Side-chain changes in a minibinder against a PRC-barrel domain protein

The target is a PRC-barrel domain containing protein from Burkholderiaceae.

Target sequence: MTTLHTPDRPVDDGNGGKLVEHDSGDEPGPMVTTTDGLKGSKIVASDGEDVGSVFDIVLDLHHGRIAYAVASSGGTGEMLCAIPWNAMKYDIGDKSFHLDVTAAHVKGTPGFDDEHWPVMTQSRWGMSLHQYYNRTPYWVAG

Starting binder sequence: SLREWLREAFDRVRARTKDPSLRRQIDRIRESAEKALETLEEDSPLFYLHFENLLARLRSIERKDQ

Predicted starting complex, target first:
Amino acid sequence: MTTLHTPDRPVDDGNGGKLVEHDSGDEPGPMVTTTDGLKGSKIVASDGEDVGSVFDIVLDLHHGRIAYAVASSGGTGEMLCAIPWNAMKYDIGDKSFHLDVTAAHVKGTPGFDDEHWPVMTQSRWGMSLHQYYNRTPYWVAG
Amino acid sequence: SLREWLREAFDRVRARTKDPSLRRQIDRIRESAEKALETLEEDSPLFYLHFENLLARLRSIERKDQ
Repeated sequence: MTTLHTPDRPVDDGNGGKLVEHDSGDEPGPMVTTTDGLKGSKIVASDGEDVGSVFDIVLDLHHGRIAYAVASSGGTGEMLCAIPWNAMKYDIGDKSFHLDVTAAHVKGTPGFDDEHWPVMTQSRWGMSLHQYYNRTPYWVAG
Repeated sequence: SLREWLREAFDRVRARTKDPSLRRQIDRIRESAEKALETLEEDSPLFYLHFENLLARLRSIERKDQ
């Protein structure tokens, strides 16, 4: 006997929505959100200083990964910087991202504005950014 | 070297730029870039991050001077 006999609820190809909001307790489902749900999230440095908020999310279409968050210190597109996704940890309790580097370290990278993004598709740029944050590039780890 | 390439790029863009306001902007960007890069090794990650941001700024000036 299967639960496929529940015709009053539309059933996709076999698994009804066991999403994170269900109270199963044993194994939570995936933690998911939209990129729009991430925009505006605060980013906090290791010294507790607010370095800005998520302005945009850069996706790596080849690897199916999130490459960078683009942070804005003013909430506009005028003072942007890129932060490797693997350099941030999301804290569900305060709904913000946390770094293990100081605000001064983040500000040590050159900023850009929304009209003048650096060429992020070059591997050297990505390697340089990851190295600056003391991370292995996400596409290298096996 | 990346420093030499960058110097030549600034020279070339400035020479082609006719708008006096944009020429002054090139000079300010160049001065700031030289100060920021002065203490960095060319193989450092921070050098290359600056390099790409400066190229983006130069490209924008070329487009505006049309």

All structures and binding outcomes described here come from prediction, and none from experiment.

1. The change E42W makes a poorer predicted binder than the reference, meaning the best design so far, here the starting sequence. E42 lies in a binder loop and only grazes target R124. With tryptophan the binder cannot be placed reliably, a loss that so marginal a contact does not readily explain.

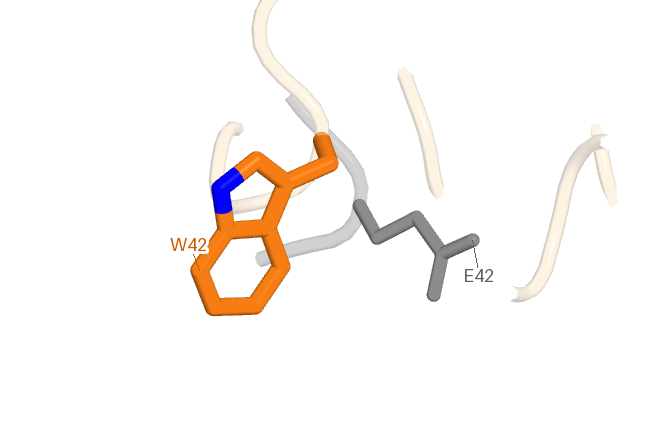
E42W, with no target residue near enough to draw; in close-ups the old side chain is gray, the new one orange and target residues blue. The close-ups each come from a single predicted structure, whose polar contacts are dashed; a bond that most other predictions lack is treated as absent in the text.

2. L46T and E52R are made together in the binder's third helix, and predicted binding is sharply reduced. In the reference, L46 rests against target Y132 and E52 against target W125, while the variant has no dependable placement. Threonine offers less nonpolar surface, and arginine may bring positive charge near target R124, but the two effects cannot be separated.

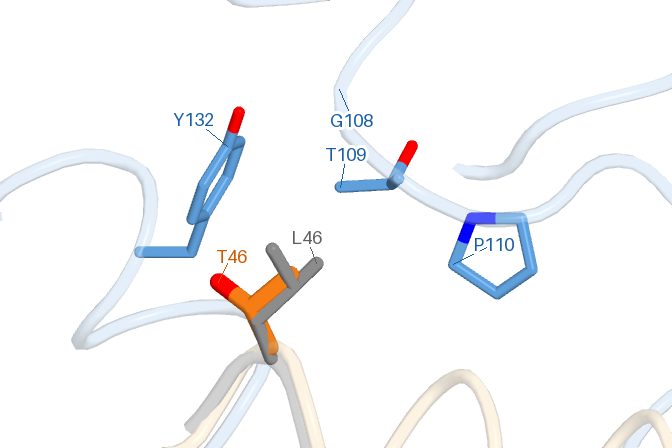
L46T, with target G108, T109, P110 and Y132.

3. Y48I, in the same helix, is predicted to be neutral. The tyrosine hydrogen-bonds to target Q122 and lies against R124 and W125, whereas isoleucine meets target R124 and S128. Binder K64 also gains a salt bridge to target E115. Either the ring and its hydroxyl contribute little, or the new contacts compensate. The reference is retained.

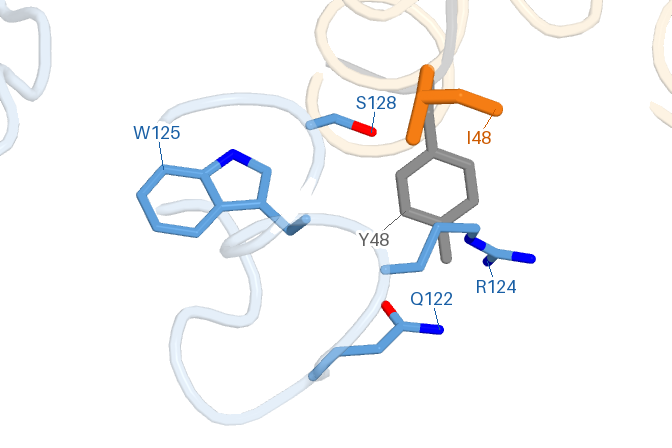
Y48I, with target Q122, R124, W125 and S128.

4. With P45I, the design scores below the reference. The proline, near the start of the third helix, sits against target S128, Q131 and Y132, and its replacement leaves the binding arrangement uncertain. Proline suits the first turn of a helix, and its compact ring may fit this surface better than a branched side chain.

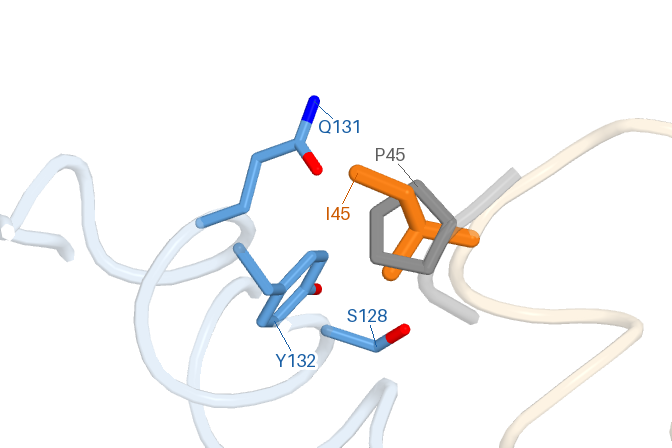
P45I, with target S128, Q131 and Y132.

5. L46S is predicted to be deleterious. Leucine supplies a nonpolar contact with target Y132, and with serine no reliable complex emerges. Together with the threonine of step 2, this suggests that a short hydroxyl-bearing side chain covers the aromatic ring too poorly.

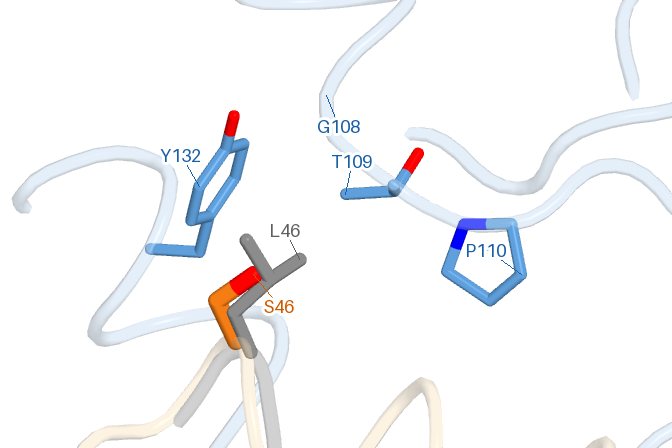
L46S, with target G108, T109, P110 and Y132.

6. After L49S, predicted binding is essentially unchanged. L49, on the third helix, nestles among target P110, W125, S128 and L129, while serine only brushes target P118 and W125. The binder adopts a different pose, however, so the tie does not show that serine can replace leucine in the original arrangement. The reference keeps L49.

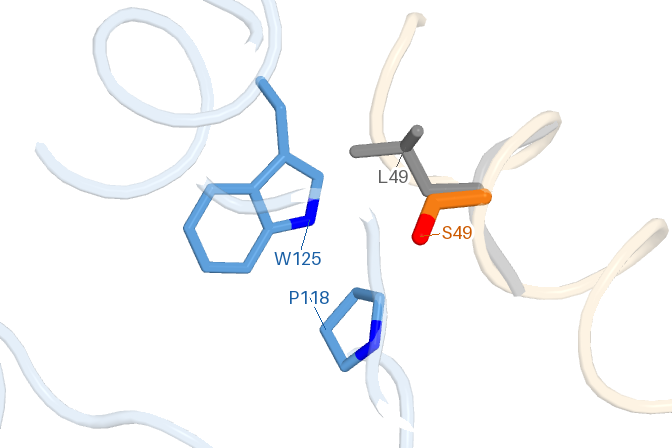
L49S, with target P118 and W125 and the old binder laid onto the new pose.

7. The pair A56S and R57E, farther along the helix, scores level with the reference. A56 lies against target H116, which R57 just reaches. Serine instead grazes target W117, and glutamate finds no lasting partner. Binder H50 gains a hydrogen bond to the backbone of target G108, while binder N53 loses one to that of G111. These shifts may offset each other, and neither change is kept.

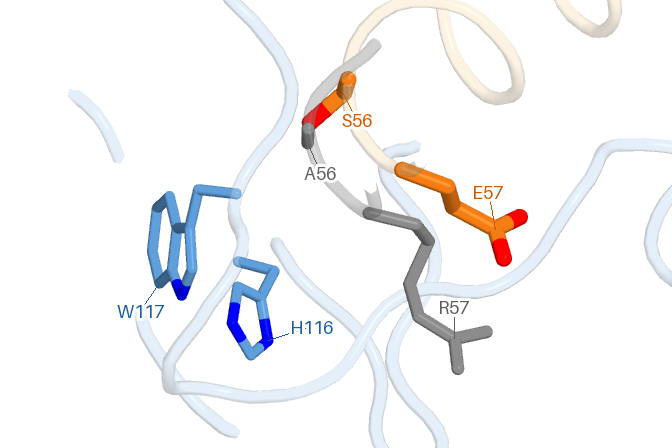
A56S and R57E, with target H116 and W117.

8. L49E yields a much poorer predicted binder. The leucine's fit among target P110, W125, S128 and L129 gives way to an unresolved placement. A carboxylate in this largely nonpolar hollow would shed water without finding a countercharge, probably a greater cost than the small, uncharged serine imposes.

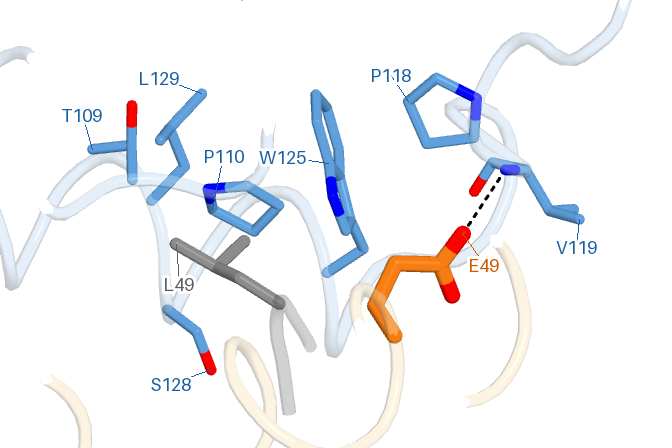
L49E, with target residues including P110, W125, S128 and L129.

9. With E52F, predicted binding is greatly improved. Glutamate lies against target W125 alone, whereas phenylalanine reaches target V119, Q122, R124 and W125. Binder Y48 gives up its own contact with W125. The likely explanation is that an uncharged aromatic ring covers the tryptophan, the valine and the aliphatic parts of the polar side chains far better than a carboxylate can. This design becomes the reference.

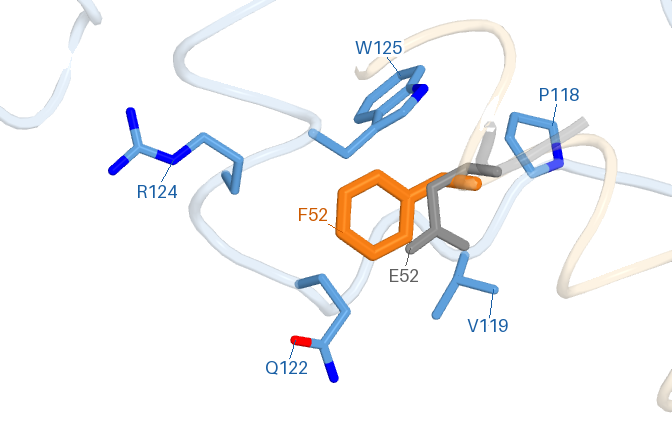
E52F, with target P118, V119, Q122, R124 and W125.

10. S32K leaves predicted binding about where it was. The position belongs to the binder's second helix, and neither serine nor lysine engages the target consistently, so the added charge presumably faces solvent. The change is not carried forward.

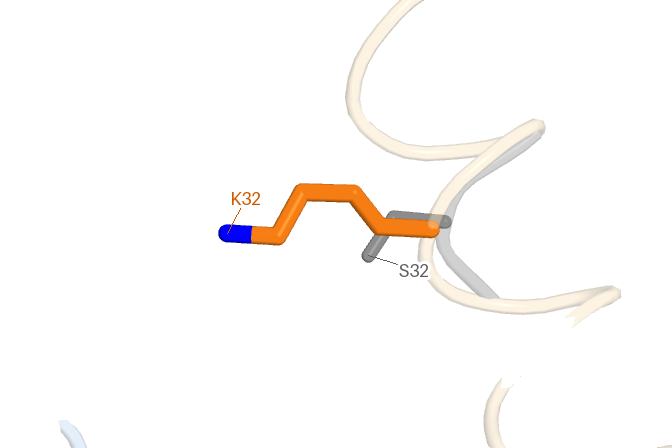
S32K, with no target residue near enough to draw.

11. Combining A56F with K64R is predicted to be strongly deleterious. In the present reference, A56 lightly touches target W117, P118 and V119, and K64 grazes target H116. Phenylalanine keeps only a faint contact with W117, and arginine has no persistent one. Binder N53 loses its hydrogen bond to the target G111 backbone, and binder R57 leaves H116. New contacts, a hydrogen bond from binder Y48 to target R124 and packing of binder L49 against target Y132, do not compensate. The ring may push the helix off the target loop, although K64R could share responsibility.

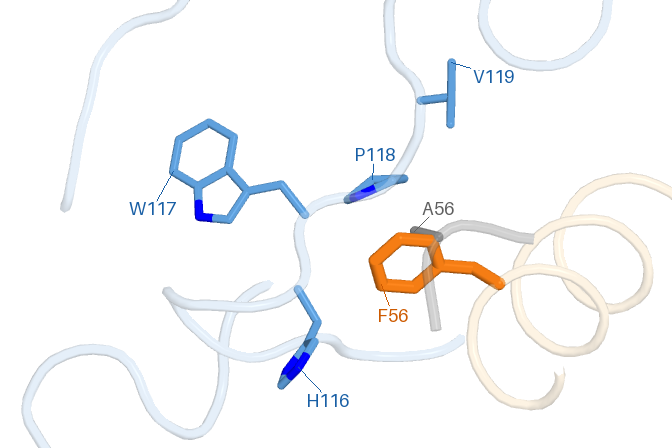
A56F, with target H116, W117, P118 and V119.

12. A56L with R57K scores far below the reference. Despite its size, leucine makes only glancing contacts along target H116 to V119, and lysine fails to keep the arginine's contact with H116. Binder L49 again reaches target Y132. Crowding at position 56, the loss of R57, or both could account for the result.

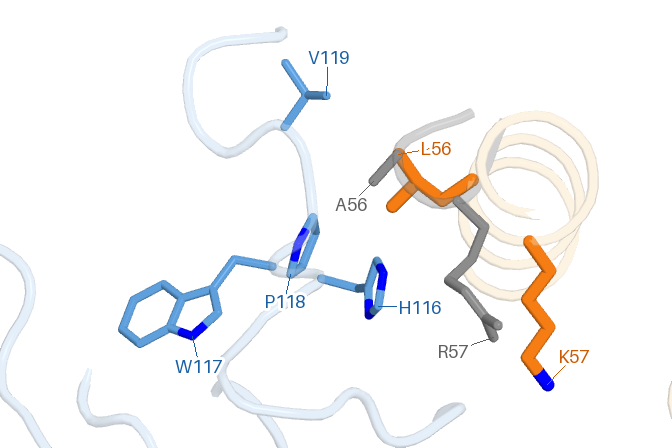
A56L and R57K, with target H116, W117, P118 and V119.

13. For L49W, predicted binding is heavily reduced. Tryptophan gives no trustworthy placement, where leucine fits among target P110, W125, S128 and L129. Both side chains are hydrophobic, so the indole is probably too large for the space.

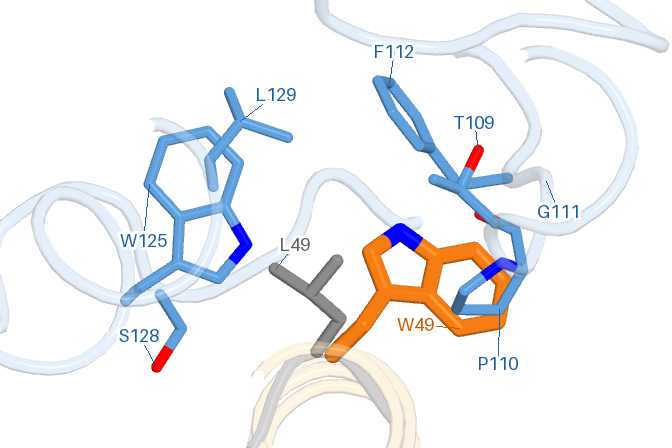
L49W laid onto the earlier design's pose, with target residues including P110, W125 and L129.

14. N53Q and A56V together make a better predicted binder. Glutamine preserves the asparagine's contact with target P110, but hydrogen-bonds to the backbone of target H116 in place of G111. Valine trades the alanine's faint contacts with target W117, P118 and V119 for firmer packing against H116. Binder L49 reaches target Y132, though it also does so in steps 11 and 12. A longer amide and a modestly larger nonpolar group plausibly fit this loop more closely, but neither can be credited alone. Both enter the reference.

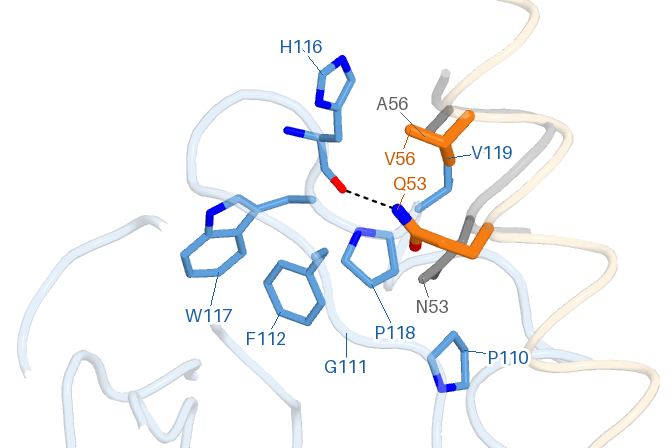
N53Q and A56V, with target residues including P110, G111 and H116.

15. L49Y combined with V56Y scores well below the new reference. There, L49 contacts target P110, W125, S128, L129 and Y132, and V56 contacts target H116. With both tyrosines the binder's position is uncertain. Either ring might crowd the interface, and this step cannot distinguish them.

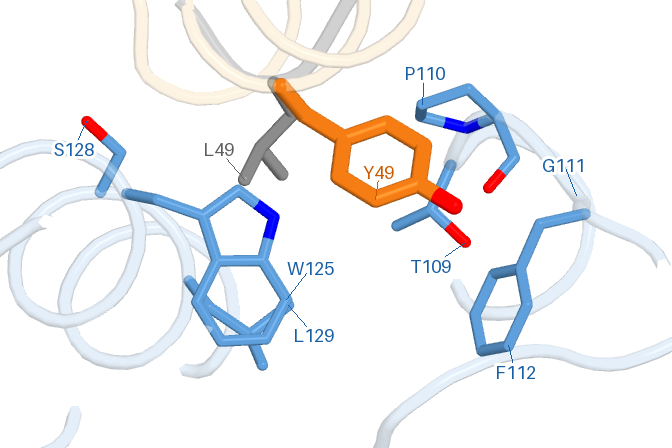
L49Y laid onto the earlier design's pose, with target residues including P110, W125 and L129.

16. Y48D is predicted to be neutral. By this stage the tyrosine both rests against and hydrogen-bonds to target R124. Aspartate forms a salt bridge with that arginine and a hydrogen bond to target S128. Charge pairing at a probably exposed edge appears to be worth about as much as the ring it replaces, and Y48 stays.

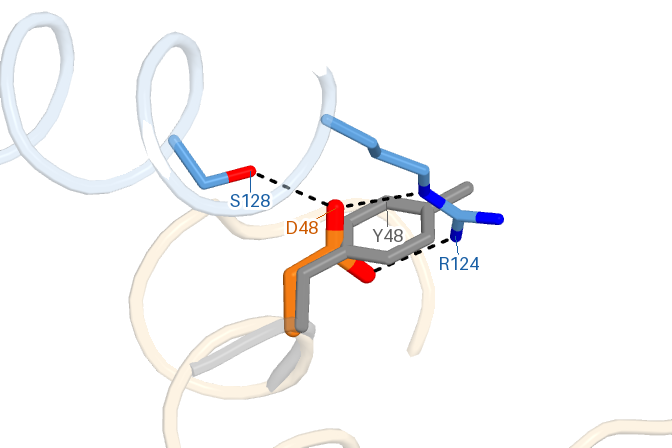
Y48D, with target R124 and S128.

17. L49Y on its own gives a far poorer predicted binder. Leucine's contacts with target P110, W125, S128, L129 and Y132 are again replaced by no dependable arrangement. This change is thus sufficient for a loss like that of step 15, leaving the effect of V56Y unknown. As with tryptophan, the ring seems too bulky.

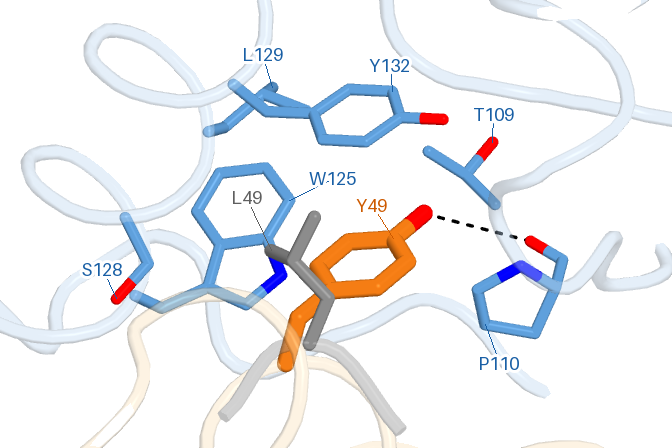
L49Y, with target residues including P110, W125, L129 and Y132.

18. With A15G and Y48D, predicted binding is effectively unchanged. Position 15, in the binder's first helix, has no sustained target contact as alanine or glycine. D48 again replaces the tyrosine's contacts with a salt bridge to target R124 and a hydrogen bond to target S128. Comparison with step 16 suggests that the glycine has little effect, and neither change is kept.

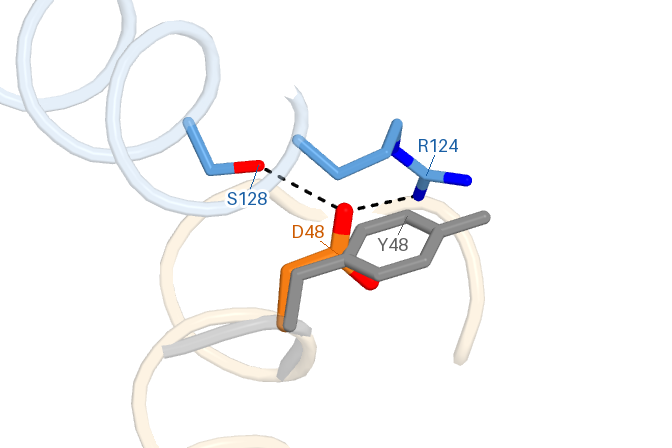
Y48D, with target R124 and S128.

The best design is that of step 14, carrying E52F, N53Q and A56V. It is a much better predicted binder than the starting sequence, and its interface is modelled with confidence.

Final binder sequence: SLREWLREAFDRVRARTKDPSLRRQIDRIRESAEKALETLEEDSPLFYLHFFQLLVRLRSIERKDQ

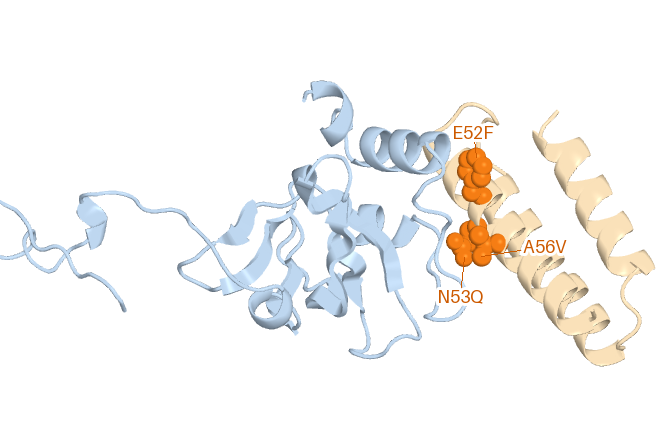
The final complex, with the target pale blue, the binder pale orange and side chains that differ from the start as orange spheres.

The predictions favor a binder whose third helix lays closely fitted nonpolar side chains against the target's helical surface around W125 and Y132. The clearest preference is for phenylalanine at binder position 52, against target Q122, R124 and W125. Leucine is favored at 49, among target P110, W125, S128, L129 and Y132, with proline at 45 and leucine at 46 meeting Y132. Binder position 48 is permissive, accepting tyrosine, isoleucine or aspartate beside target R124.

Along the target loop, the predictions favor glutamine at binder position 53 together with valine at 56, which respectively bond to the backbone of target H116 and pack against it. Binder R57 and S60 also contact H116, and binder H50 rests on target P110, though their individual contributions are untested.

The changes to avoid, on these predictions, are glutamate or a large aromatic ring at binder position 49, a small polar residue at 46, isoleucine at 45 and tryptophan at 42. Side chains larger than valine at 56 also warrant caution, although each was tried only alongside another change.